Scientist: The target is an SCP2 domain-containing protein from Mycobacteriales, possibly just one domain of it.

Its sequence is: MLAFTDPTDLRKFVGGIFEKAYLDEKLGPKLTATGAVLLVSCHDPVCEVVLDMPNNKVYSSVAEGGVTPNATLRMSSEDANKFWQGKLNMTMALTKGTVKAEGQIMKVLKLVPSTKFLFPIYIQDLKDAGREDLIA

The starting minibinder, 81 residues long, is: SPIVDSLERQAKRLIKRMRKKERPTDEDVEEVQRLMAKLLKELWGTDDPKDKEILRKAVLAMDKVVGEMMDKMEAIEAADN

Co-folded model of the target and the binder:
């Protein structure tokens, strides 16, 4: 079972990889240009992270950020974890409805192929945190 | 629906054109992704099972073409370096 075991895992690992994405010379400006304030809302467990792309910030909740998301992705925490390890095809998940998208999501979804280089970094972040239990 | 049929024809033409390219570019990939986004938006907005199946098949076919194009770009980069 590759679901997050604690709601804070989402902010730590998915939020963390976006913090690194913001710093990437090529991907960072593309994320900023989306204008997206993206809510990633997971179930099993219920958890969320907010990706404030114009400001290059990550919040643990909508309330913490004091922002209004203009785009939302909804999925299981297992699928969120698998995606960042290269074990979930986002296009397939969207066509099946296991990932749901709302709002101004298209600019964000266009960048999904550009995130591939982050997958080994995300896996290493799991290892560095002693979370081999989450590695696919 | 006429909108879904038109998008399907656009997808088929674009796939055919992109598969012929020996040296696809980032701009080519972006063009495919723009049409994929339109197809996904229609897929999420329809309850008609015939339209859903047309759109789902088209999205998956275009995703495959993106993978083929990216593989070609990787191979070209490796050969050029």
């Amino acid at each position: 079972m590759l679901a997050f075991t604690d709601p804070t895992d989402l902010r730590k690992f998915v939020g963390g990889i976006f913090e690194k994405a913001y710093l990437d010379e090529k991907l960072g400006p593309k994320l900023t240009a989306t204008g997206a304030v993206l809510l990633v809302s997971c179930h099993d467990p219920v958890c969320e992270v907010v990706l404030d792309m114009p400001n290059n910030k990550v919040y643990s909740s909508v309330a913490e950020g004091g922002v209004t998301p203009n785009a939302t992705l909804r999925m299981s925490s297992e699928d969120a974890n698998k995606f960042w390890q290269g074990k979930l095809n986002m296009t397939m998940a969207l066509t099946k409805g296991t990932v749901k998208a709302e709002g101004q999501i298209m600019k964000v979804l266009k960048l999904v192929p550009s995130t591939k280089f982050l997958f080994p970094i995300y896996i290493q972040d799991l290892k560095d945190a002693g979370r081999e239990d989450l590695i696919a | 629906s006429p909108i879904v049929d038109s998008l399907e024809r656009q997808a088929k033409r674009l796939i055919k054109r992109m598969r012929k390219k020996e040296r696809p570019t980032d701009e080519d990939v972006e063009e495919v992704q723009r049409l994929m986004a339109k197809l996904l938006k229609e897929l999420w907005g329809t309850d008609d099972p015939k339209d859903k199946e047309i759109l789902r098949k088209a999205v998956l076919a275009m995703d495959k073409v993106v993978g083929e194009m990216m593989d070609k770009m990787e191979a070209i980069e490796a050969a050029d370096n």

What is the site like?

Colleague: It is mostly helical, mixing hydrophobic side chains with threonines and lysines. The binder's helix 2 meets target Leu94, Thr95, Ala101 and Met106, while helix 3 meets target Thr91, Met92 and Thr95. None of these binders has been made or assayed, so all structures and outcomes are predictions. Each design is compared with the best so far, the reference.

Scientist: Take binder Leu40 to Met and Glu74 to Asp. Leu40, on helix 2, rests against target Leu94; Glu74, on helix 3, has no lasting contact.

Colleague: The design ranks about level, so the start remains the reference. Met40 still meets Leu94, suggesting that either hydrophobic side chain serves, though binder Trp44 loses its packing there.

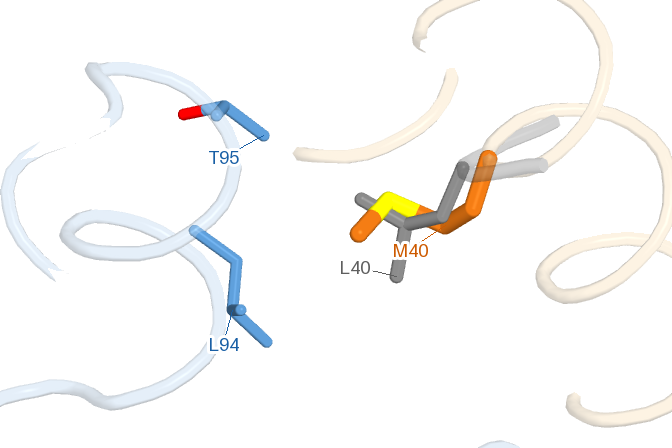
Leu40 to Met, with the old side chain gray, the new one orange, and target Leu94 and Thr95 blue. In every panel, a dashed line is a polar contact in that particular model; the discussion ignores those that don't recur across predictions.

Scientist: What about Gln33 to Lys with Leu60 to Trp? Gln33, on helix 2, grazes target Lys110 and Pro113, and Leu60, on helix 3, lies against target Met92.

Colleague: It ranks far lower, with no reliable placement on the target. A lysine near target Lys110 could be repelled, but the effects of the two substitutions cannot be separated.

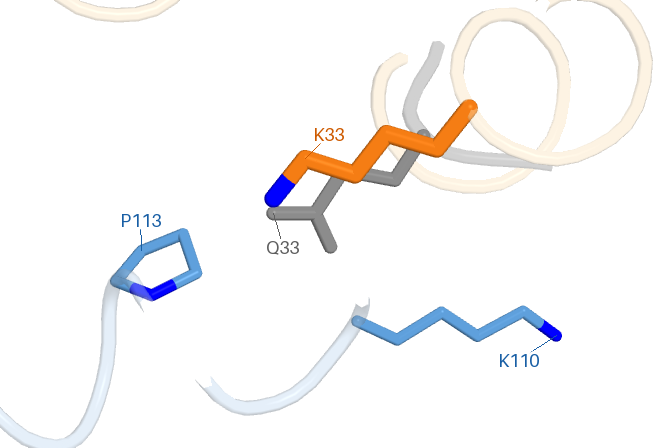
Gln33 to Lys beside target Lys110 and Pro113.

Scientist: And Arg56 to Ser with Leu60 to Ser? Arg56, on helix 3, leans on target Thr95 and hydrogen-bonds to its side chain and backbone.

Colleague: A weaker binder is expected. Ser60 still meets target Met92, but Ser56 only brushes Thr95, without the hydrogen bonds. Serines probably cover too little of this patch.

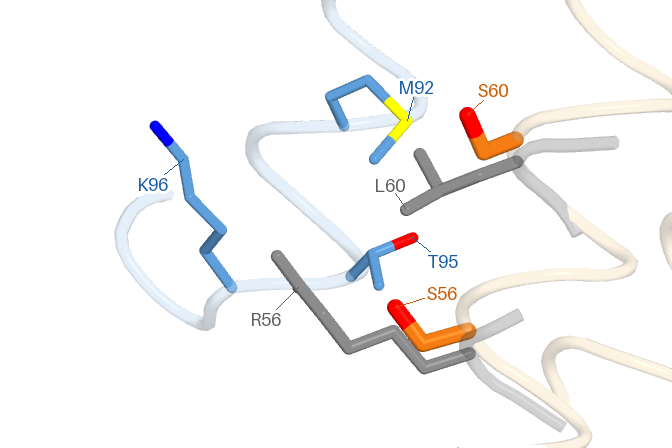
Arg56 to Ser and Leu60 to Ser, with target Met92, Thr95 and Lys96.

Scientist: Suppose that same Thr95 contact changes by Arg56 to Trp, alongside Glu74 to Asp.

Colleague: That ranks far lower, and the complex is too uncertain to read. Asp74 is tolerated in the first design, so suspicion falls on Trp56, whose rigid ring may fit poorly here.

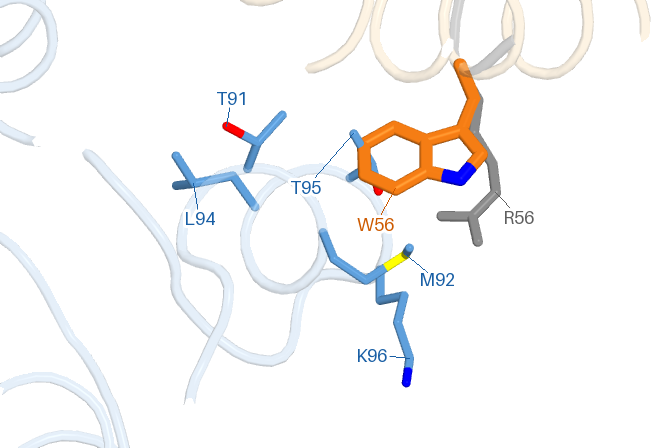
Arg56 to Trp, overlaid on the reference pose, with target Thr91, Met92, Leu94, Thr95 and Lys96.

Scientist: At the same positions, what do Arg56 to Gly and Glu74 to Lys do?

Colleague: They are expected to give a much weaker binder, again without a dependable pose. Glycine leaves no side chain for target Thr95 and may loosen the helix, though the charge reversal could contribute.

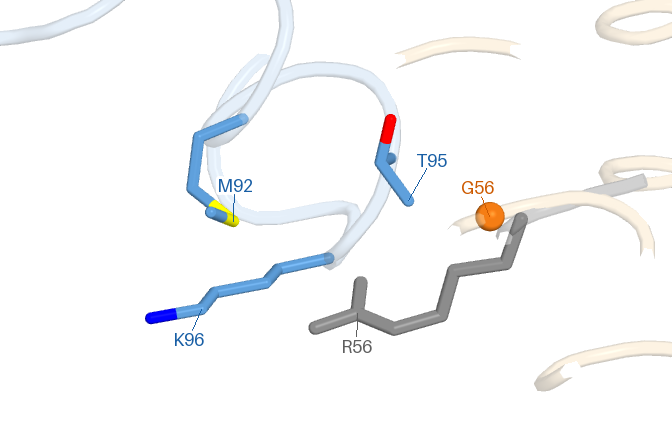
Arg56 to Gly near target Met92, Thr95 and Lys96.

Scientist: On helix 2, Ala37 touches target Met106, and Leu43 touches target Thr95. How about Ala37 to Val and Leu43 to Lys?

Colleague: The ranking drops sharply, and no trustworthy complex emerges. Valine may crowd Met106, or lysine may bring a charge into a partly buried spot. The start is still the reference.

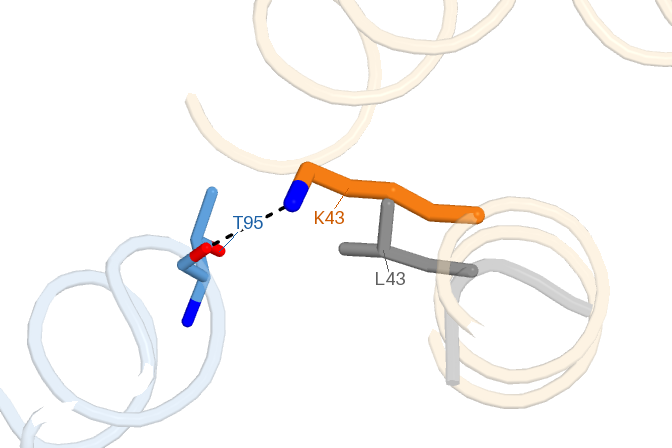
Leu43 to Lys beside target Thr95.

Scientist: Consider Gln33 to Phe and Arg56 to Glu, changing the light touch on target Lys110 and Pro113 and the hydrogen-bond partner of Thr95.

Colleague: This ranks higher, and both substitutions enter the reference. Phe33 lies against target Leu109, Lys110 and Pro113. Glu56 touches Thr95 without hydrogen bonds, and binder Val59 loses its contact there. Salt bridges appear from binder Asp26 to target Lys30 and from binder Glu30 to target Lys110. The ring plausibly helps by covering nonpolar surface, including the lysine's hydrocarbon stem, but neither substitution is isolated.

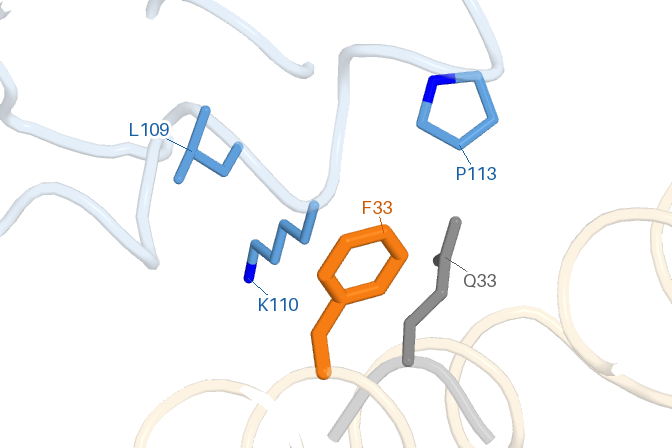
Gln33 to Phe with target Leu109, Lys110 and Pro113.

Scientist: What if that ring reverts, Phe33 to Gln, while Leu40 to Phe changes the contact with target Leu94?

Colleague: The design ranks lower. Gln33 touches target Lys110 and hydrogen-bonds to its backbone, but packing against Leu109 and Pro113 goes, as does binder Asp26's salt bridge. Phe40 reaches target Leu94 and Met106, apparently without making up the loss.

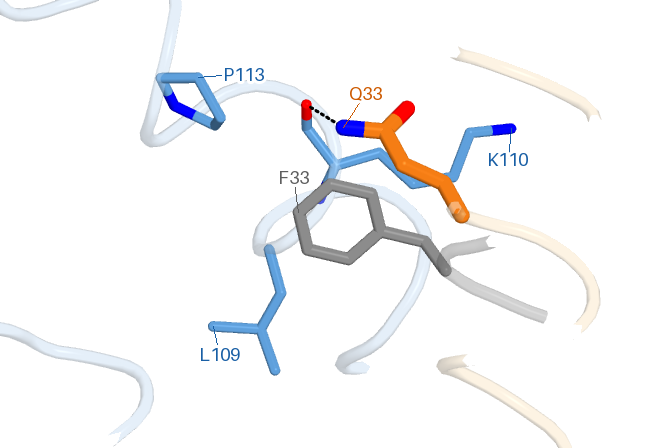
Phe33 to Gln with target Leu109, Lys110 and Pro113.

Scientist: Asp26, on helix 2, pairs with target Lys30, and Asp63, on helix 3, hydrogen-bonds to target Asn89 and Thr91. What follows from Asp26 to Glu and Asp63 to Lys?

Colleague: A far weaker binder is predicted, with no settled pose. Glu26 keeps its charge, so Lys63 is the likelier cause: it is long, positive and unable to accept hydrogen bonds as aspartate does.

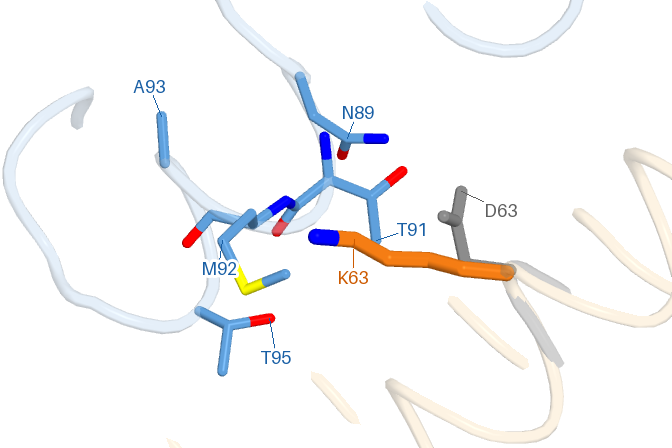
Asp63 to Lys, overlaid on the reference pose, with target Asn89, Thr91, Met92, Ala93 and Thr95.

Scientist: And Trp44 to Val with Met70 to Val? Trp44, on helix 2, touches target Leu94 and hydrogen-bonds to its backbone; Met70, on helix 3, meets target Pro113.

Colleague: That pair ranks lower. Val70 keeps the Pro113 contact, but Val44 makes no lasting one. Valine lacks the indole's hydrogen-bond donor and is probably too short to reach.

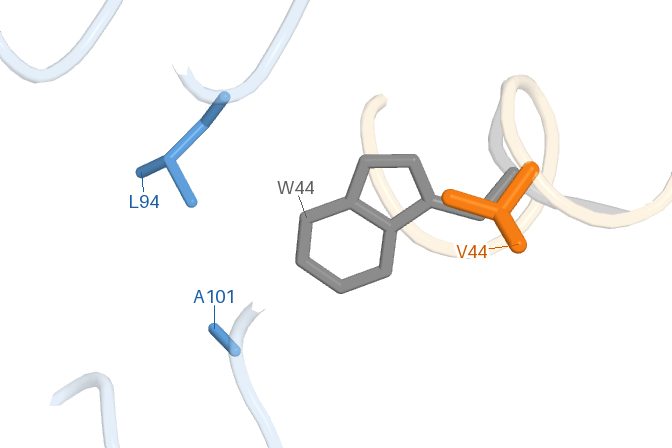
Trp44 to Val near target Leu94 and Ala101.

Scientist: Now take Pro2 to Met, Leu40 to Phe and Leu60 to Tyr. Pro2, on helix 1, is off the interface, while the leucines meet target Leu94 and Met92 respectively.

Colleague: It is expected to be a stronger binder and becomes the reference. Phe40 spans target Thr91, Leu94 and Met106, Tyr60 covers target Met92 and Thr95, and Met2 stays out of contact. Broader coverage by the rings is the likely reason, though their shares are unknown.

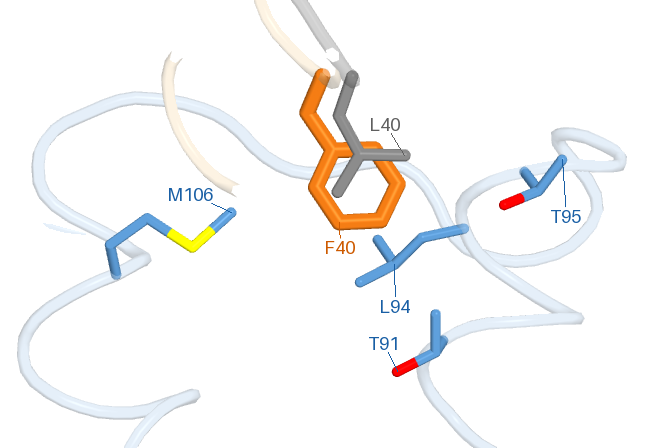
Leu40 to Phe among target Thr91, Leu94, Thr95 and Met106.

Scientist: What of Arg34 to Glu, Gly45 to Ala and Glu56 to Arg? The first two, on helix 2, lack persistent contacts; Glu56 touches target Thr95.

Colleague: Together they rank lower. Arg56 meets Thr95 without regaining its hydrogen bonds, Glu34 skims target Met106 and Lys110, and Ala45 stays clear. These contacts do not explain the drop.

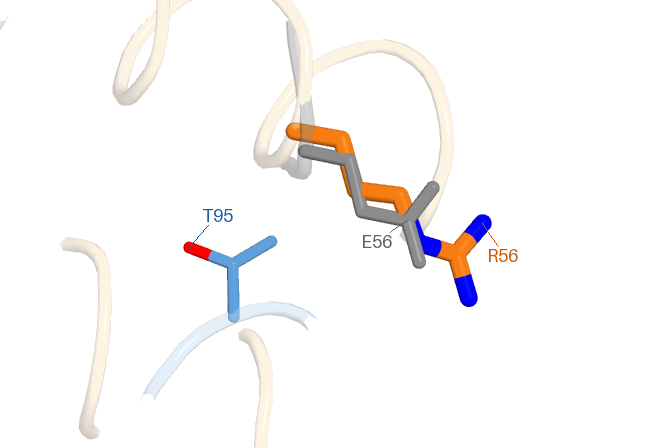
Glu56 to Arg beside target Thr95.

Scientist: How about Glu8 to Lys on helix 1 and Asp80 to Glu on helix 3, neither in regular contact with the target?

Colleague: The ranking is essentially unchanged, and the reference stays. Both new residues remain off the interface, which probably explains it, although binder Tyr60 loses touch with target Thr95.

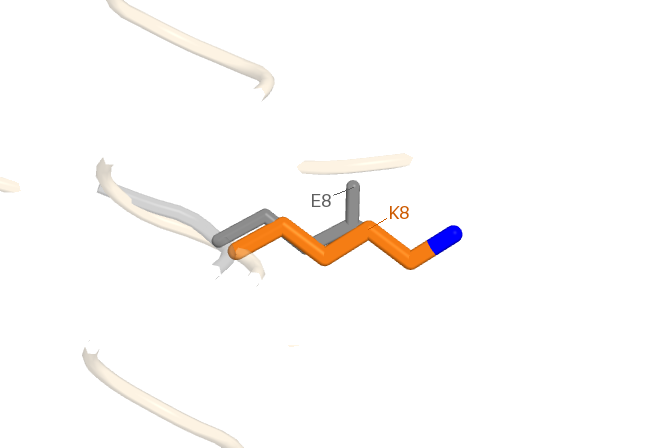
Glu8 to Lys, with no target residue near enough to show.

Scientist: Glu56 rests on target Thr95, and Tyr60 on Met92 and Thr95. What happens with Glu56 to Ile and Tyr60 to Trp?

Colleague: The design ranks higher, so both are carried forward. Ile56 keeps the Thr95 contact, while Trp60 covers Met92 and Thr95 and hydrogen-bonds to the latter. Binder Phe40 and Val59 also close on Thr95, though Trp44 loses its packing against target Leu94. A largely nonpolar surround with a hydrogen-bond partner plausibly suits threonine's methyl and hydroxyl groups. The earlier poor result with Trp60 may therefore reflect Lys33 or different neighbours.

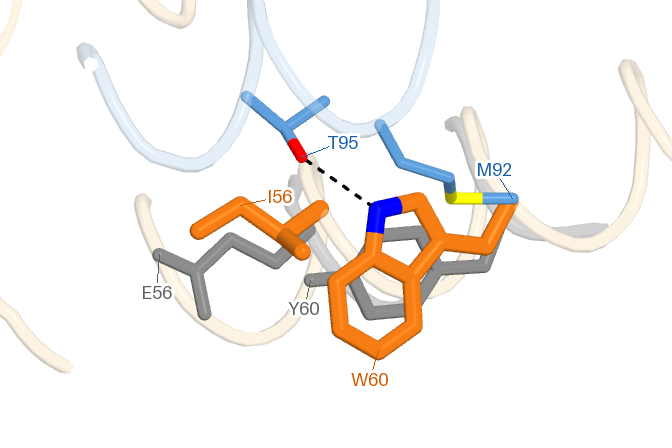
Tyr60 to Trp and Glu56 to Ile, with target Met92 and Thr95.

Scientist: Then Phe33 to Gln with Trp60 to Leu? Those replace the rings against target Leu109, Lys110 and Pro113 and against Met92 and Thr95.

Colleague: Weaker binding is expected. Gln33 holds only Lys110, with a backbone hydrogen bond, and Leu60 only Met92. Binder Phe40 also loses target Thr91 and Thr95. The smaller side chains seem to leave both patches less covered.

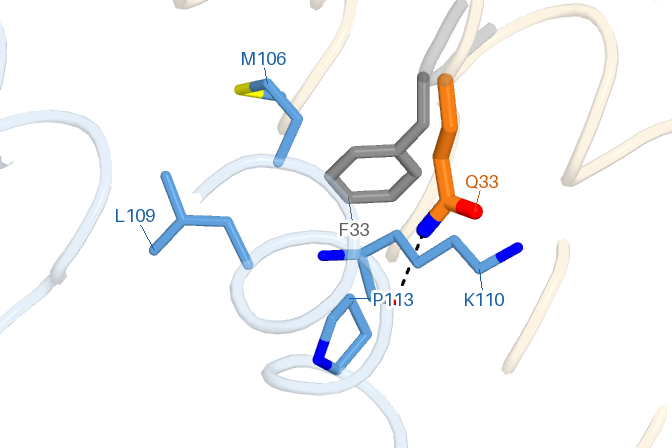
Phe33 to Gln near target Met106, Leu109, Lys110 and Pro113.

Scientist: What about Phe40 to Tyr and Val59 to Ile? Phe40 touches target Thr91, Leu94, Thr95 and Met106, and Val59, on helix 3, touches Thr95.

Colleague: It roughly ties with the reference, which is kept. Tyr40 retains Leu94 and Met106, and Ile59 retains Thr95, while binder Asp63 loses its hydrogen bond to target Asn89 and its contact with Met92. These conservative substitutions presumably preserve enough packing.

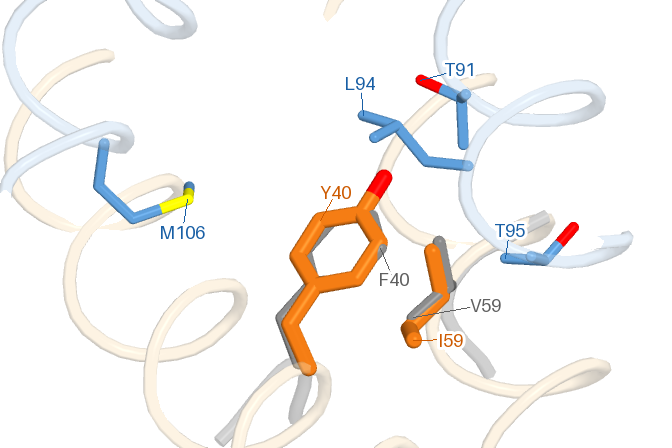
Phe40 to Tyr and Val59 to Ile, with target Thr91, Leu94, Thr95 and Met106.

Scientist: Take Arg13 to Glu, Leu43 to Phe and Trp60 to Tyr. Arg13, on helix 1, is off the interface; Leu43 meets target Thr95, and Trp60 both Met92 and Thr95.

Colleague: This ranks much lower. Glu13 stays out of contact and Phe43 meets Thr95, but Tyr60 keeps only Met92. Binder Val59 loses Thr95, and Trp44 trades target Ala101 for a hydrogen bond to the Leu94 backbone. Since Tyr60 is tolerated in an earlier reference, the bulkier Phe43 may be disturbing the fit, though nothing isolates it.

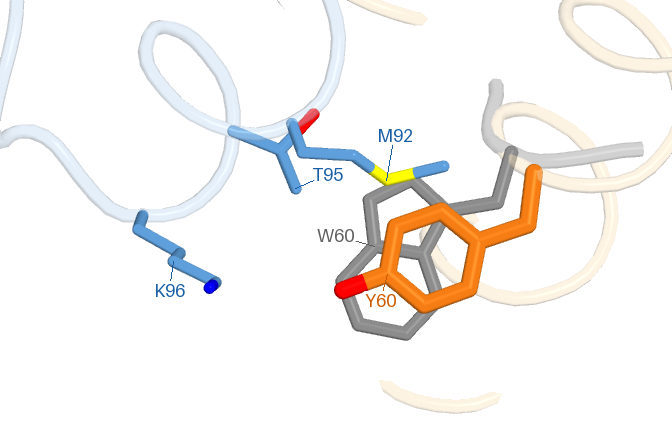
Trp60 to Tyr near target Met92, Thr95 and Lys96.

Scientist: And Phe33 to Ile with Trp60 to His, at the patches around target Lys110 and Met92 respectively?

Colleague: The prediction is a weaker binder. Ile33 touches target Lys110 and Pro113 but misses Leu109, His60 reaches only Met92, and binder Phe40 loses target Met106. Reduced reach is again the likely reason.

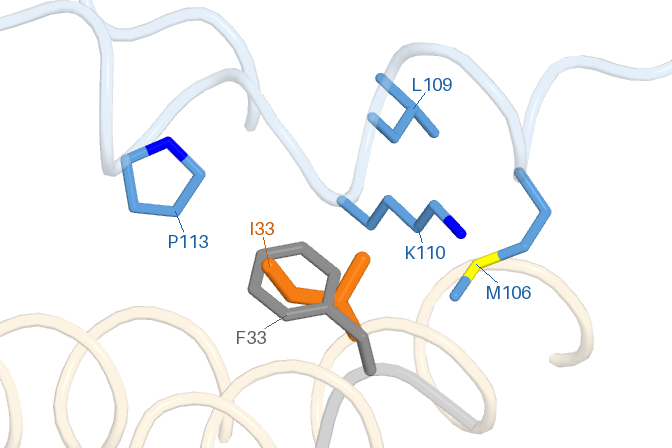
Phe33 to Ile near target Met106, Leu109, Lys110 and Pro113.

Scientist: Which design is best overall?

Colleague: The one carrying Pro2 to Met, Gln33 to Phe, Leu40 to Phe, Arg56 to Ile and Leu60 to Trp. It ranks far higher than the start, and its interface is predicted with confidence.

Its sequence is: SMIVDSLERQAKRLIKRMRKKERPTDEDVEEVFRLMAKLFKELWGTDDPKDKEILIKAVWAMDKVVGEMMDKMEAIEAADN

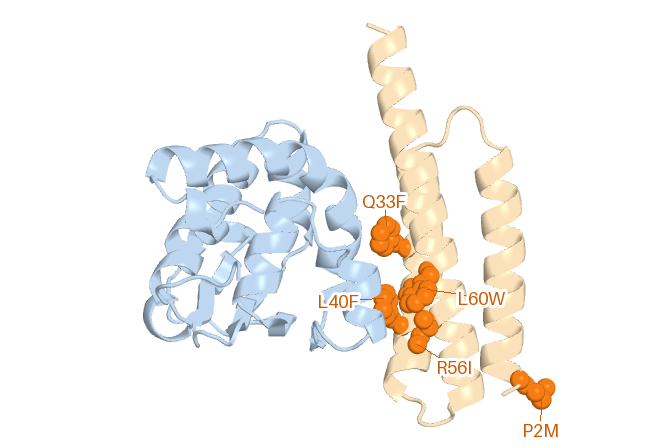
The whole final complex, with the target pale blue, the binder pale orange and side chains that differ from the start as orange spheres.

Scientist: So what does this target want from a binder?

Colleague: The predictions favor broad hydrophobic coverage from helices 2 and 3. That means phenylalanine at 33 against target Leu109, Lys110 and Pro113, phenylalanine or tyrosine at 40 over Leu94 and Met106, and tryptophan at 60 across Met92 and Thr95. Binder Leu43, Ile56 and Val59 complete an aliphatic surround for Thr95. Small Ala37 meets target Met106, large Trp44 reaches target Ala101 and Ile105, and binder Val66 and Met70 cover Pro113.

Around that core they favor acidic side chains: binder Asp63 hydrogen-bonds to target Asn89 and Thr91, while Glu30 and Glu77 pair with target Lys110 and Lys26 respectively. They disfavor designs with smaller residues at 33, 44 or 60, lysine at 33, 43 or 63, phenylalanine at 43, or glycine, serine or tryptophan at 56. Because the substitutions come in groups, each of these preferences is an inference.